# Mutations in a minibinder against an HTH iclR-type domain-containing protein

The target was an HTH iclR-type domain-containing protein.

Target sequence: MSSRGSYVLASVSRAVRTVELVAESGAMRLAELASCLGVSRPGAFRIAQTLVAHRWLVQGMDRRYRIGPAVRALSADPGPGPADGSAQRPGRSTDA

Starting binder sequence: SPEEEEGNAYPREAWRALSRMLVVVHEAQKKIEPILNSGLGDEEKRRRIDEVLKELEKKLPPPIAREGKRLIRTILRYHAQ

This is the structural model for those sequences.
Amino acid sequence: MSSRGSYVLASVSRAVRTVELVAESGAMRLAELASCLGVSRPGAFRIAQTLVAHRWLVQGMDRRYRIGPAVRALSADPGPGPADGSAQRPGRSTDA
Amino acid sequence: SPEEEEGNAYPREAWRALSRMLVVVHEAQKKIEPILNSGLGDEEKRRRIDEVLKELEKKLPPPIAREGKRLIRTILRYHAQ
């Protein structure tokens, strides 16, 4: 395994760890992710932004990262018909 | 730090590997969901999920596949009922 292969694997491992941390905590700030991952804030930022680009995370207005739609796909609404948000009950179970 | 960005293999190759793994994991999620929602016994569900994980292993380099399976387990825990 080359040095480049090791760097690539470490980056992937940290991304998986990031999803684990956010799933367990509910929401995390960039500084918290960097601390938990043991990397610089720019390094954590690159990982988090890649996950956001793939919809595995979302970053809210409070700058916290939360689990995104790609993870919720197993429980997400796959049907095209439910334009009524009430079927997902977002106001009852999400954060209340 | 600038010295960590000078090797262009860092972000481009790592980003590409991560993106590929996430796509493969998402495809696996779509196969696992109906297994979990089936009336099959727990042992048969595990066997069928293991088959999906073996398919994933064929699509990714082994170290990356290990991380993909780890991510699948995280997703399953997140959705546990």

All structures and binding outcomes here are predictions, with no measurements behind them.

Trial 1. Mutating the binder's alanine 14 to leucine decreased its predicted affinity relative to the parent, meaning the best design so far, here the starting sequence. In helix 1, Ala14 lay against target Tyr7 and Val8. Leucine also reached target Ser11, but binder Glu13 lost contact with target Val8, and binder Glu67 lost its hydrogen bond to target Ser13. The extra bulk may have disturbed a close fit.

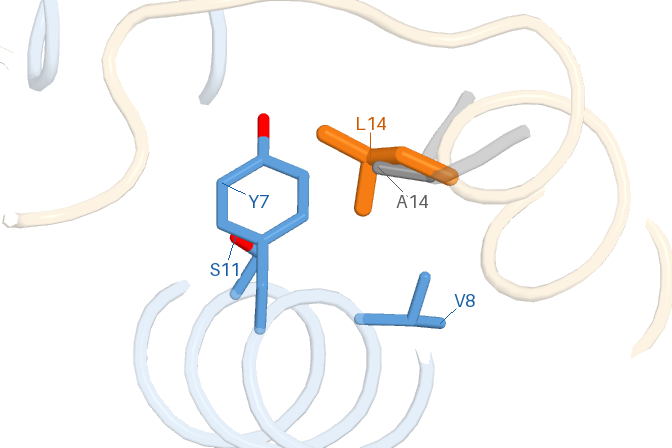
Alanine 14 to leucine, with the old side chain gray, the new one orange, and target Tyr7, Val8 and Ser11 blue. These views use one predicted model apiece and draw its polar contacts as dashes; the text goes by what most predictions agree on, which may be fewer bonds.

Trial 2. The computed verdict on isoleucine 64 to methionine was greatly reduced binding. In helix 3, Ile64 rested on target Leu9 and Val12, and methionine kept both while adding Val8. These contacts did not explain the loss, although the stiffer, branched isoleucine may have suited this nonpolar patch better.

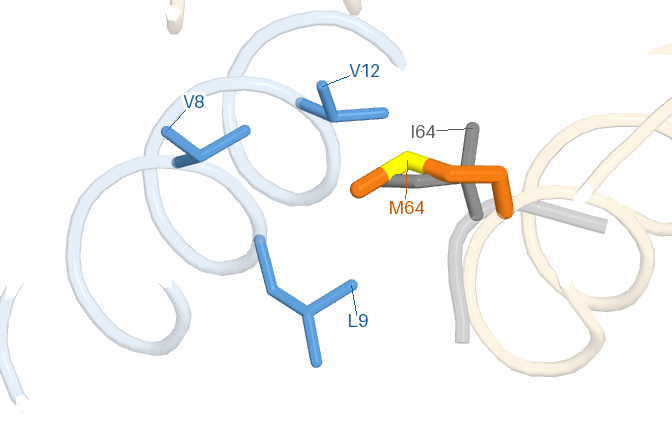
Isoleucine 64 to methionine, beside target Val8, Leu9 and Val12.

Trial 3. Predicted affinity for the leucine 71 to glutamate variant fell sharply. Leu71, in helix 3, had nestled against target Val16, Val19 and Trp56. The variant could not be placed reliably on the target, so its contacts were unknown, but burying a charge among these hydrophobic side chains was probably costly.

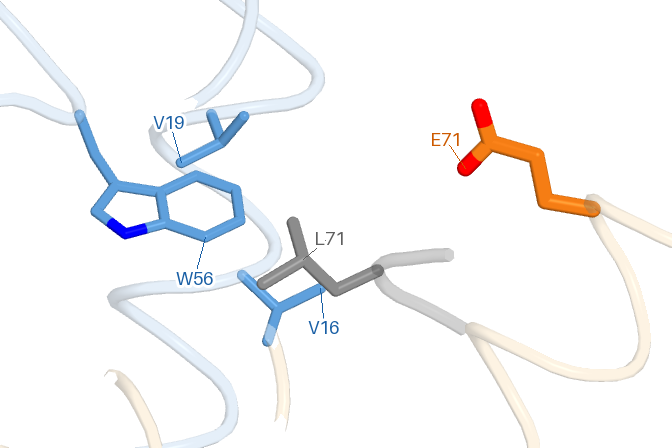
Leucine 71 to glutamate, overlaid on the parent's pose, with target Val16, Val19 and Trp56.

Trial 4. Owing to the mutation of proline 63 to tryptophan, the modelled complex weakened greatly. Pro63 in helix 3 touched target Leu9. Tryptophan kept that contact and reached target Met1, while the binder's Ile64 lost its hold on Leu9. The large ring may have displaced more useful packing by its neighbour.

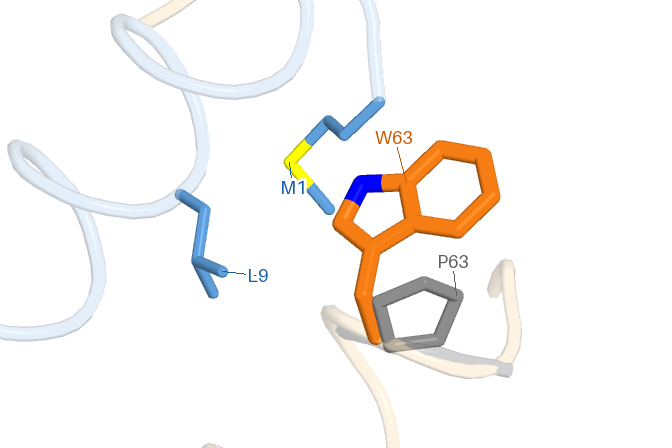
Proline 63 to tryptophan, with the parent overlaid on the new pose, near target Met1 and Leu9.

Trial 5. Within the binder, changing threonine 74 to isoleucine greatly increased predicted affinity, and this variant became the parent. Thr74 in helix 3 had formed a hydrogen bond with target Glu20; isoleucine gave up the bond but still lay against that residue. Binder His79 gained packing with target Val71, while binder Ile75 lost contact with target Leu74. A larger nonpolar surface and better helix propensity plausibly outweighed the lost bond.

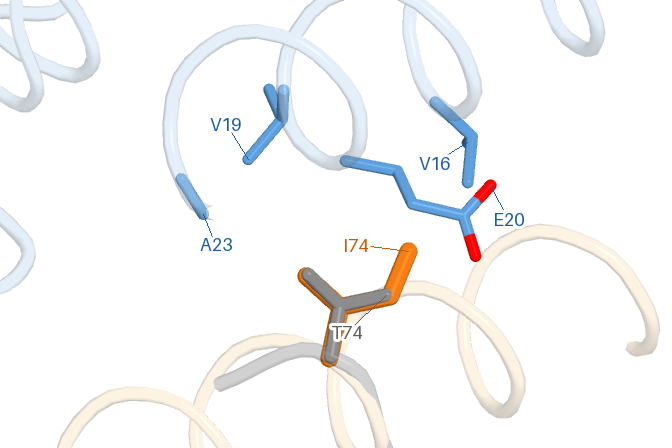
Threonine 74 to isoleucine, among target Val16, Val19, Glu20 and Ala23.

Trial 6. For arginine 70 to glutamate, the predicted verdict was reduced binding. Arg70 in helix 3 touched target Val16 and formed a salt bridge with target Glu20. Glutamate kept the Val16 contact but set a negative charge beside Glu20, which probably repelled it. Binder His79 also lost its packing against target Val71.

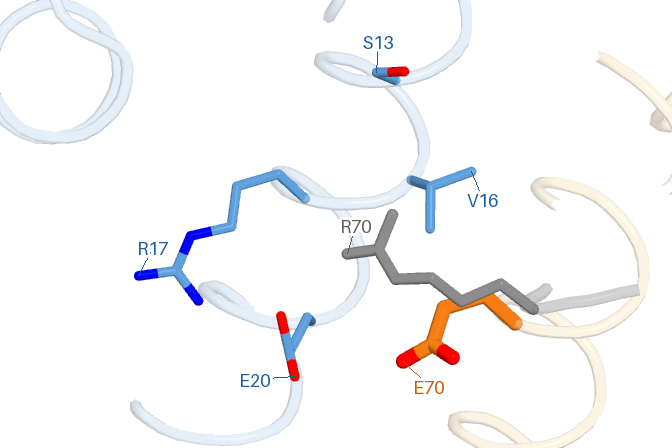
Arginine 70 to glutamate, with target Ser13, Val16, Arg17 and Glu20.

Trial 7. Predicted affinity dropped steeply for the leucine 22 to arginine variant. From helix 1, Leu22 fitted against target Leu51, His54 and Trp56. Arginine gained a hydrogen bond to His54 but lost Leu51. Along the same helix, binder Ala14 and Leu18 parted from target Tyr7 and Thr50, respectively, and binder Ser19 lost its hydrogen bond to His54. A long, charged side chain in this largely nonpolar site apparently unsettled the helix's fit.

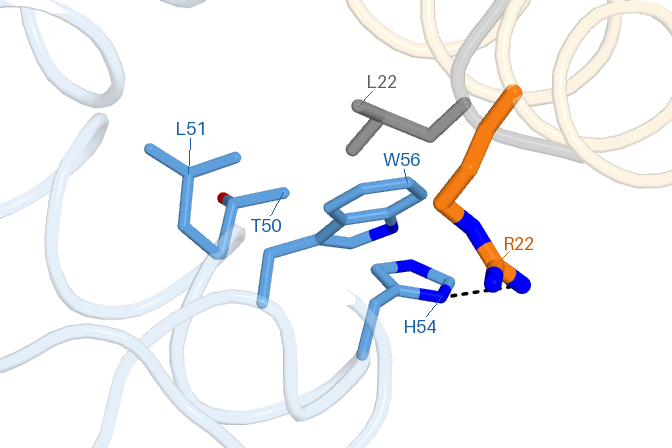
Leucine 22 to arginine, with target Thr50, Leu51, His54 and Trp56.

Trial 8. With the change of tyrosine 78 to aspartate, the complex was predicted to weaken. Near the end of helix 3, Tyr78 spanned target Ala23, Ile67 and Val71, whereas aspartate only grazed Ala23. The short, charged side chain seemed unable to cover this hydrophobic patch.

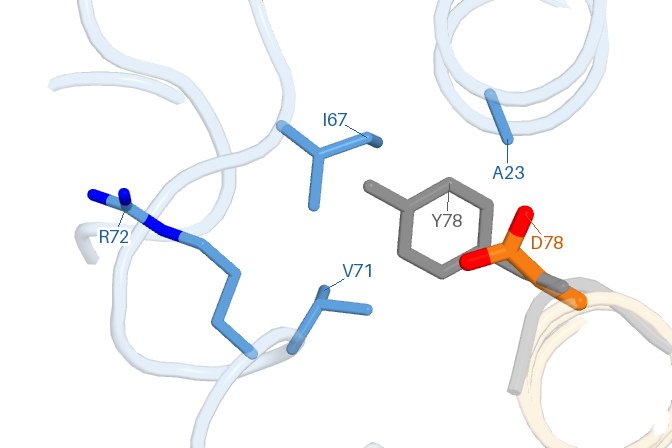
Tyrosine 78 to aspartate, near target Ala23, Ile67, Val71 and Arg72.

Trial 9. Changing the binder's glutamate 67 to phenylalanine greatly decreased its computed affinity. Glu67 in helix 3 lay across target Val12 and Ser13. Phenylalanine added target Val16, but binder Met21 lost its own contact with that valine, and binder His79 lost its packing with target Val71. The ring may have crowded a site better suited to a polar group.

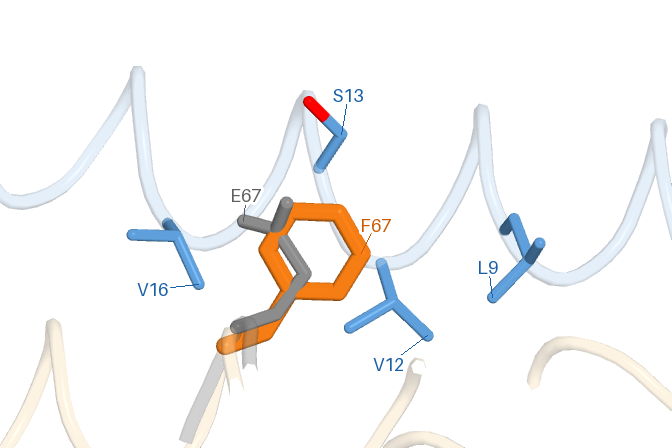
Glutamate 67 to phenylalanine, with target Leu9, Val12, Ser13 and Val16.

Trial 10. The modelled verdict on tyrosine 78 to leucine was reduced binding. Leucine retained target Ala23 but fell short of Ile67 and Val71, and binder His79 also lost its packing with Val71. Taken with the aspartate result, this suggested that the position needed the reach of the aromatic ring, and that hydrophobicity alone was insufficient.

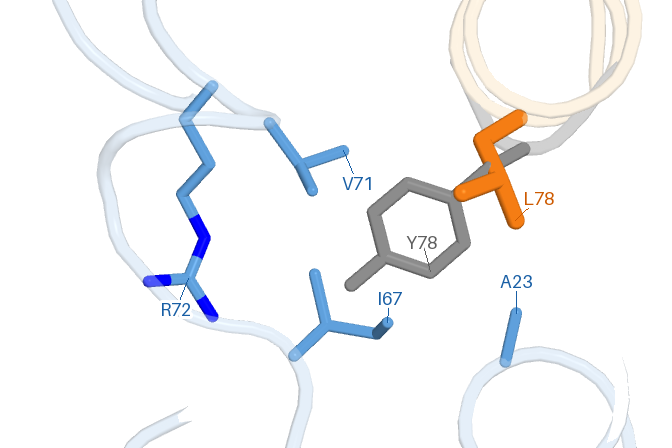
Tyrosine 78 to leucine, near target Ala23, Ile67, Val71 and Arg72.

Trial 11. Predicted affinity for the valine 25 to isoleucine variant went down. Both side chains met target Trp56 from helix 1, and only the packing of binder His79 with target Val71 was lost. The contacts offered no clear cause, though room beside the tryptophan may have been limited.

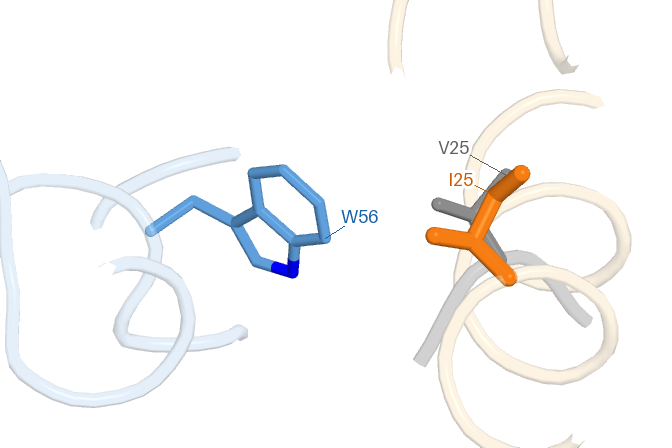
Valine 25 to isoleucine, beside target Trp56.

Trial 12. After the mutation of proline 11 to serine, the modelled complex stayed about as strong as before, and the parent was retained. Either residue, in helix 1, only brushed target Tyr7 and Arg46. Binder His79 lost its packing with target Val71 here too, so that loss alone was unlikely to explain the weaker predictions in other trials.

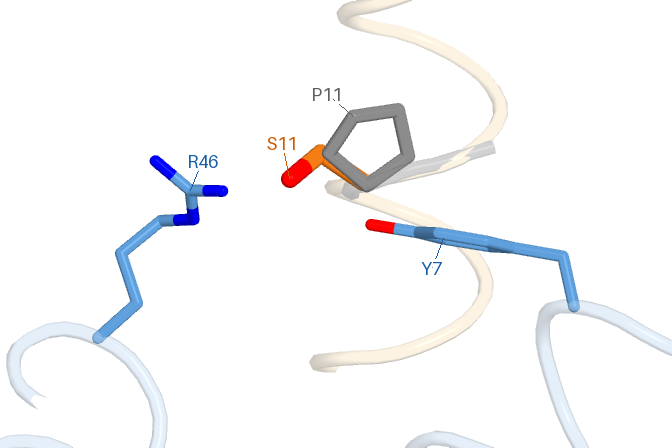
Proline 11 to serine, near target Tyr7 and Arg46.

Trial 13. Within the binder, mutating glutamate 67 to methionine greatly decreased predicted affinity. Methionine kept target Val12 and Ser13 and added Leu9, while binder Ala14 and His79 lost packing with target Tyr7 and Val71, respectively. Like phenylalanine, it gained a local contact as others disappeared, suggesting that glutamate's polar end suited this position better than added nonpolar surface.

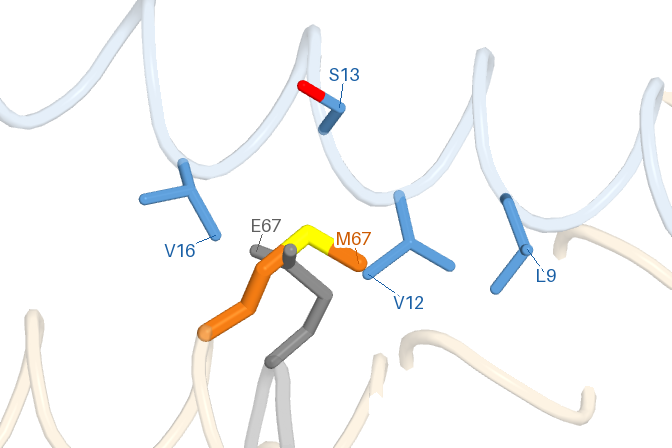
Glutamate 67 to methionine, with target Leu9, Val12, Ser13 and Val16.

Trial 14. The computed verdict on tryptophan 15 to methionine was improved binding, and the mutation joined Ile74 in a new parent. In helix 1, Trp15 had contacted only target Thr50, whereas methionine also reached Arg46 and Ile47. Binder Pro11, Gln29 and Ile75 gained contacts with target Arg46, Trp56 and Leu74, respectively, although binder Met21 lost target Val16. The slimmer, flexible side chain probably let the binder settle more closely.

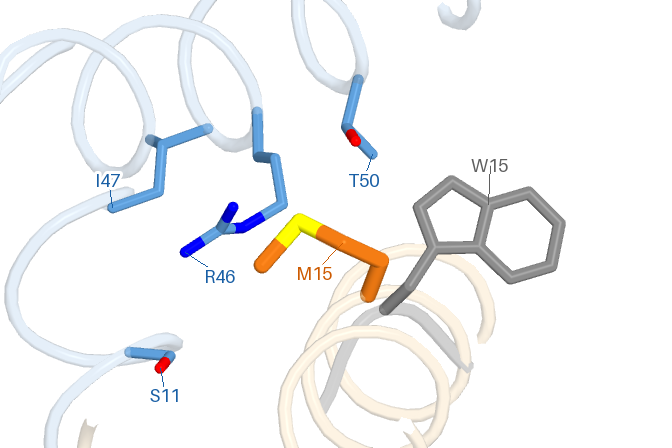
Tryptophan 15 to methionine, among target Ser11, Arg46, Ile47 and Thr50.

Trial 15. Predicted affinity for the glutamate 3 to leucine variant stayed about the same, and the mutation was not kept. This position lay in a loop near the binder's amino terminus, where neither side chain made lasting contact with the target.

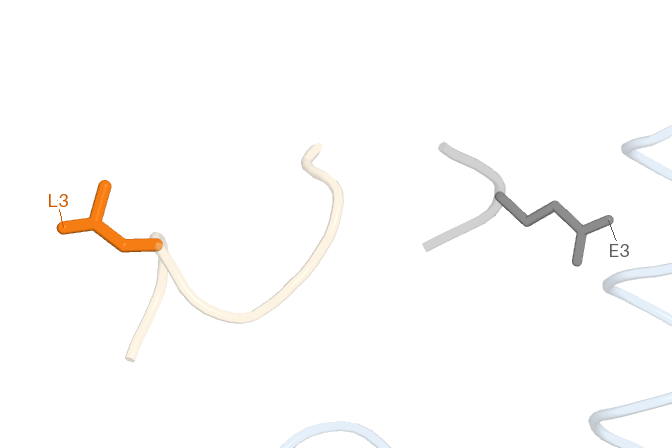
Glutamate 3 to leucine, with the parent overlaid on the new pose and no target residue close enough to draw.

Trial 16. Following the change of arginine 70 to glutamine, the complex was predicted to hold about as well as before, so the parent stood. Glutamine kept the contact with target Val16 but lost the salt bridge to target Glu20. The bridge therefore seemed dispensable, and the penalty for glutamate in trial 6 more likely came from repulsion.

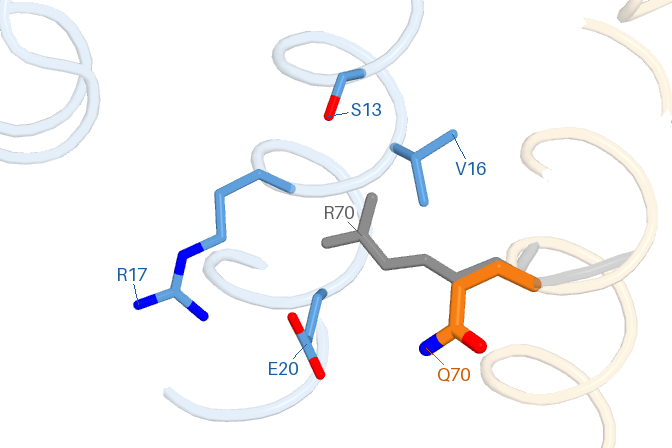
Arginine 70 to glutamine, with target Ser13, Val16, Arg17 and Glu20.

Trial 17. Changing the binder's glutamate 3 to histidine did not appreciably alter its predicted affinity, and the parent was kept. Like glutamate and leucine, histidine found no stable partner on the target, consistent with this loop position lying outside the interface.

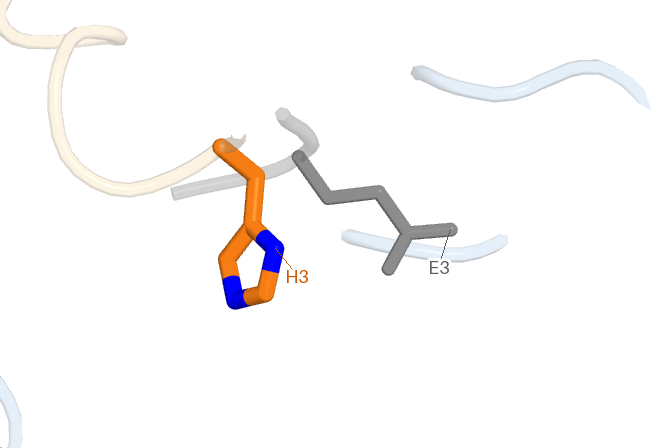
Glutamate 3 to histidine, with the parent overlaid on the new pose and no target residue near enough to show.

The best design of the series came from trial 14 and combined threonine 74 to isoleucine with tryptophan 15 to methionine. It was predicted to bind far better than the starting binder, and its interface was modelled with confidence.

Final binder sequence: SPEEEEGNAYPREAMRALSRMLVVVHEAQKKIEPILNSGLGDEEKRRRIDEVLKELEKKLPPPIAREGKRLIRIILRYHAQ

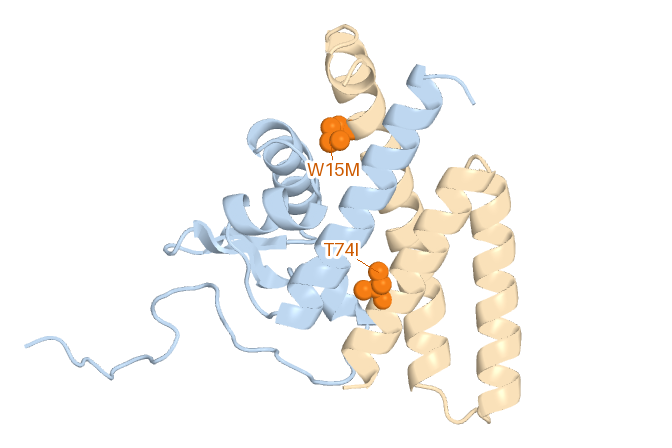
The whole final complex, with the target pale blue, the binder pale orange, and the mutated side chains Met15 and Ile74 as orange spheres.

Overall, the predictions favored a binder that laid closely fitting hydrophobic side chains from helices 1 and 3 against this target. Binder Leu22 and Leu71 flanked target Trp56, binder Ile64 met target Leu9 and Val12, and the aromatic ring of binder Tyr78 covered target Ala23, Ile67 and Val71. Flexible methionine was preferred to tryptophan at binder position 15, and isoleucine to threonine at 74. Among the binder's polar positions, 67 favored glutamate, which formed a hydrogen bond with target Ser13 in the final model, while 70 accepted arginine or glutamine. Positions 3 and 11 tolerated the replacements tried.

The predictions disfavored the charged residues tried at binder positions 22, 71 and 78, a negative charge at 70 beside target Glu20, and nonpolar replacements at 67. They also disfavored added bulk at 14, 25 and 63, methionine at 64, and a shorter side chain at 78. An extra contact at the mutated residue was by itself a poor guide to predicted affinity, because it often came with losses elsewhere in the interface.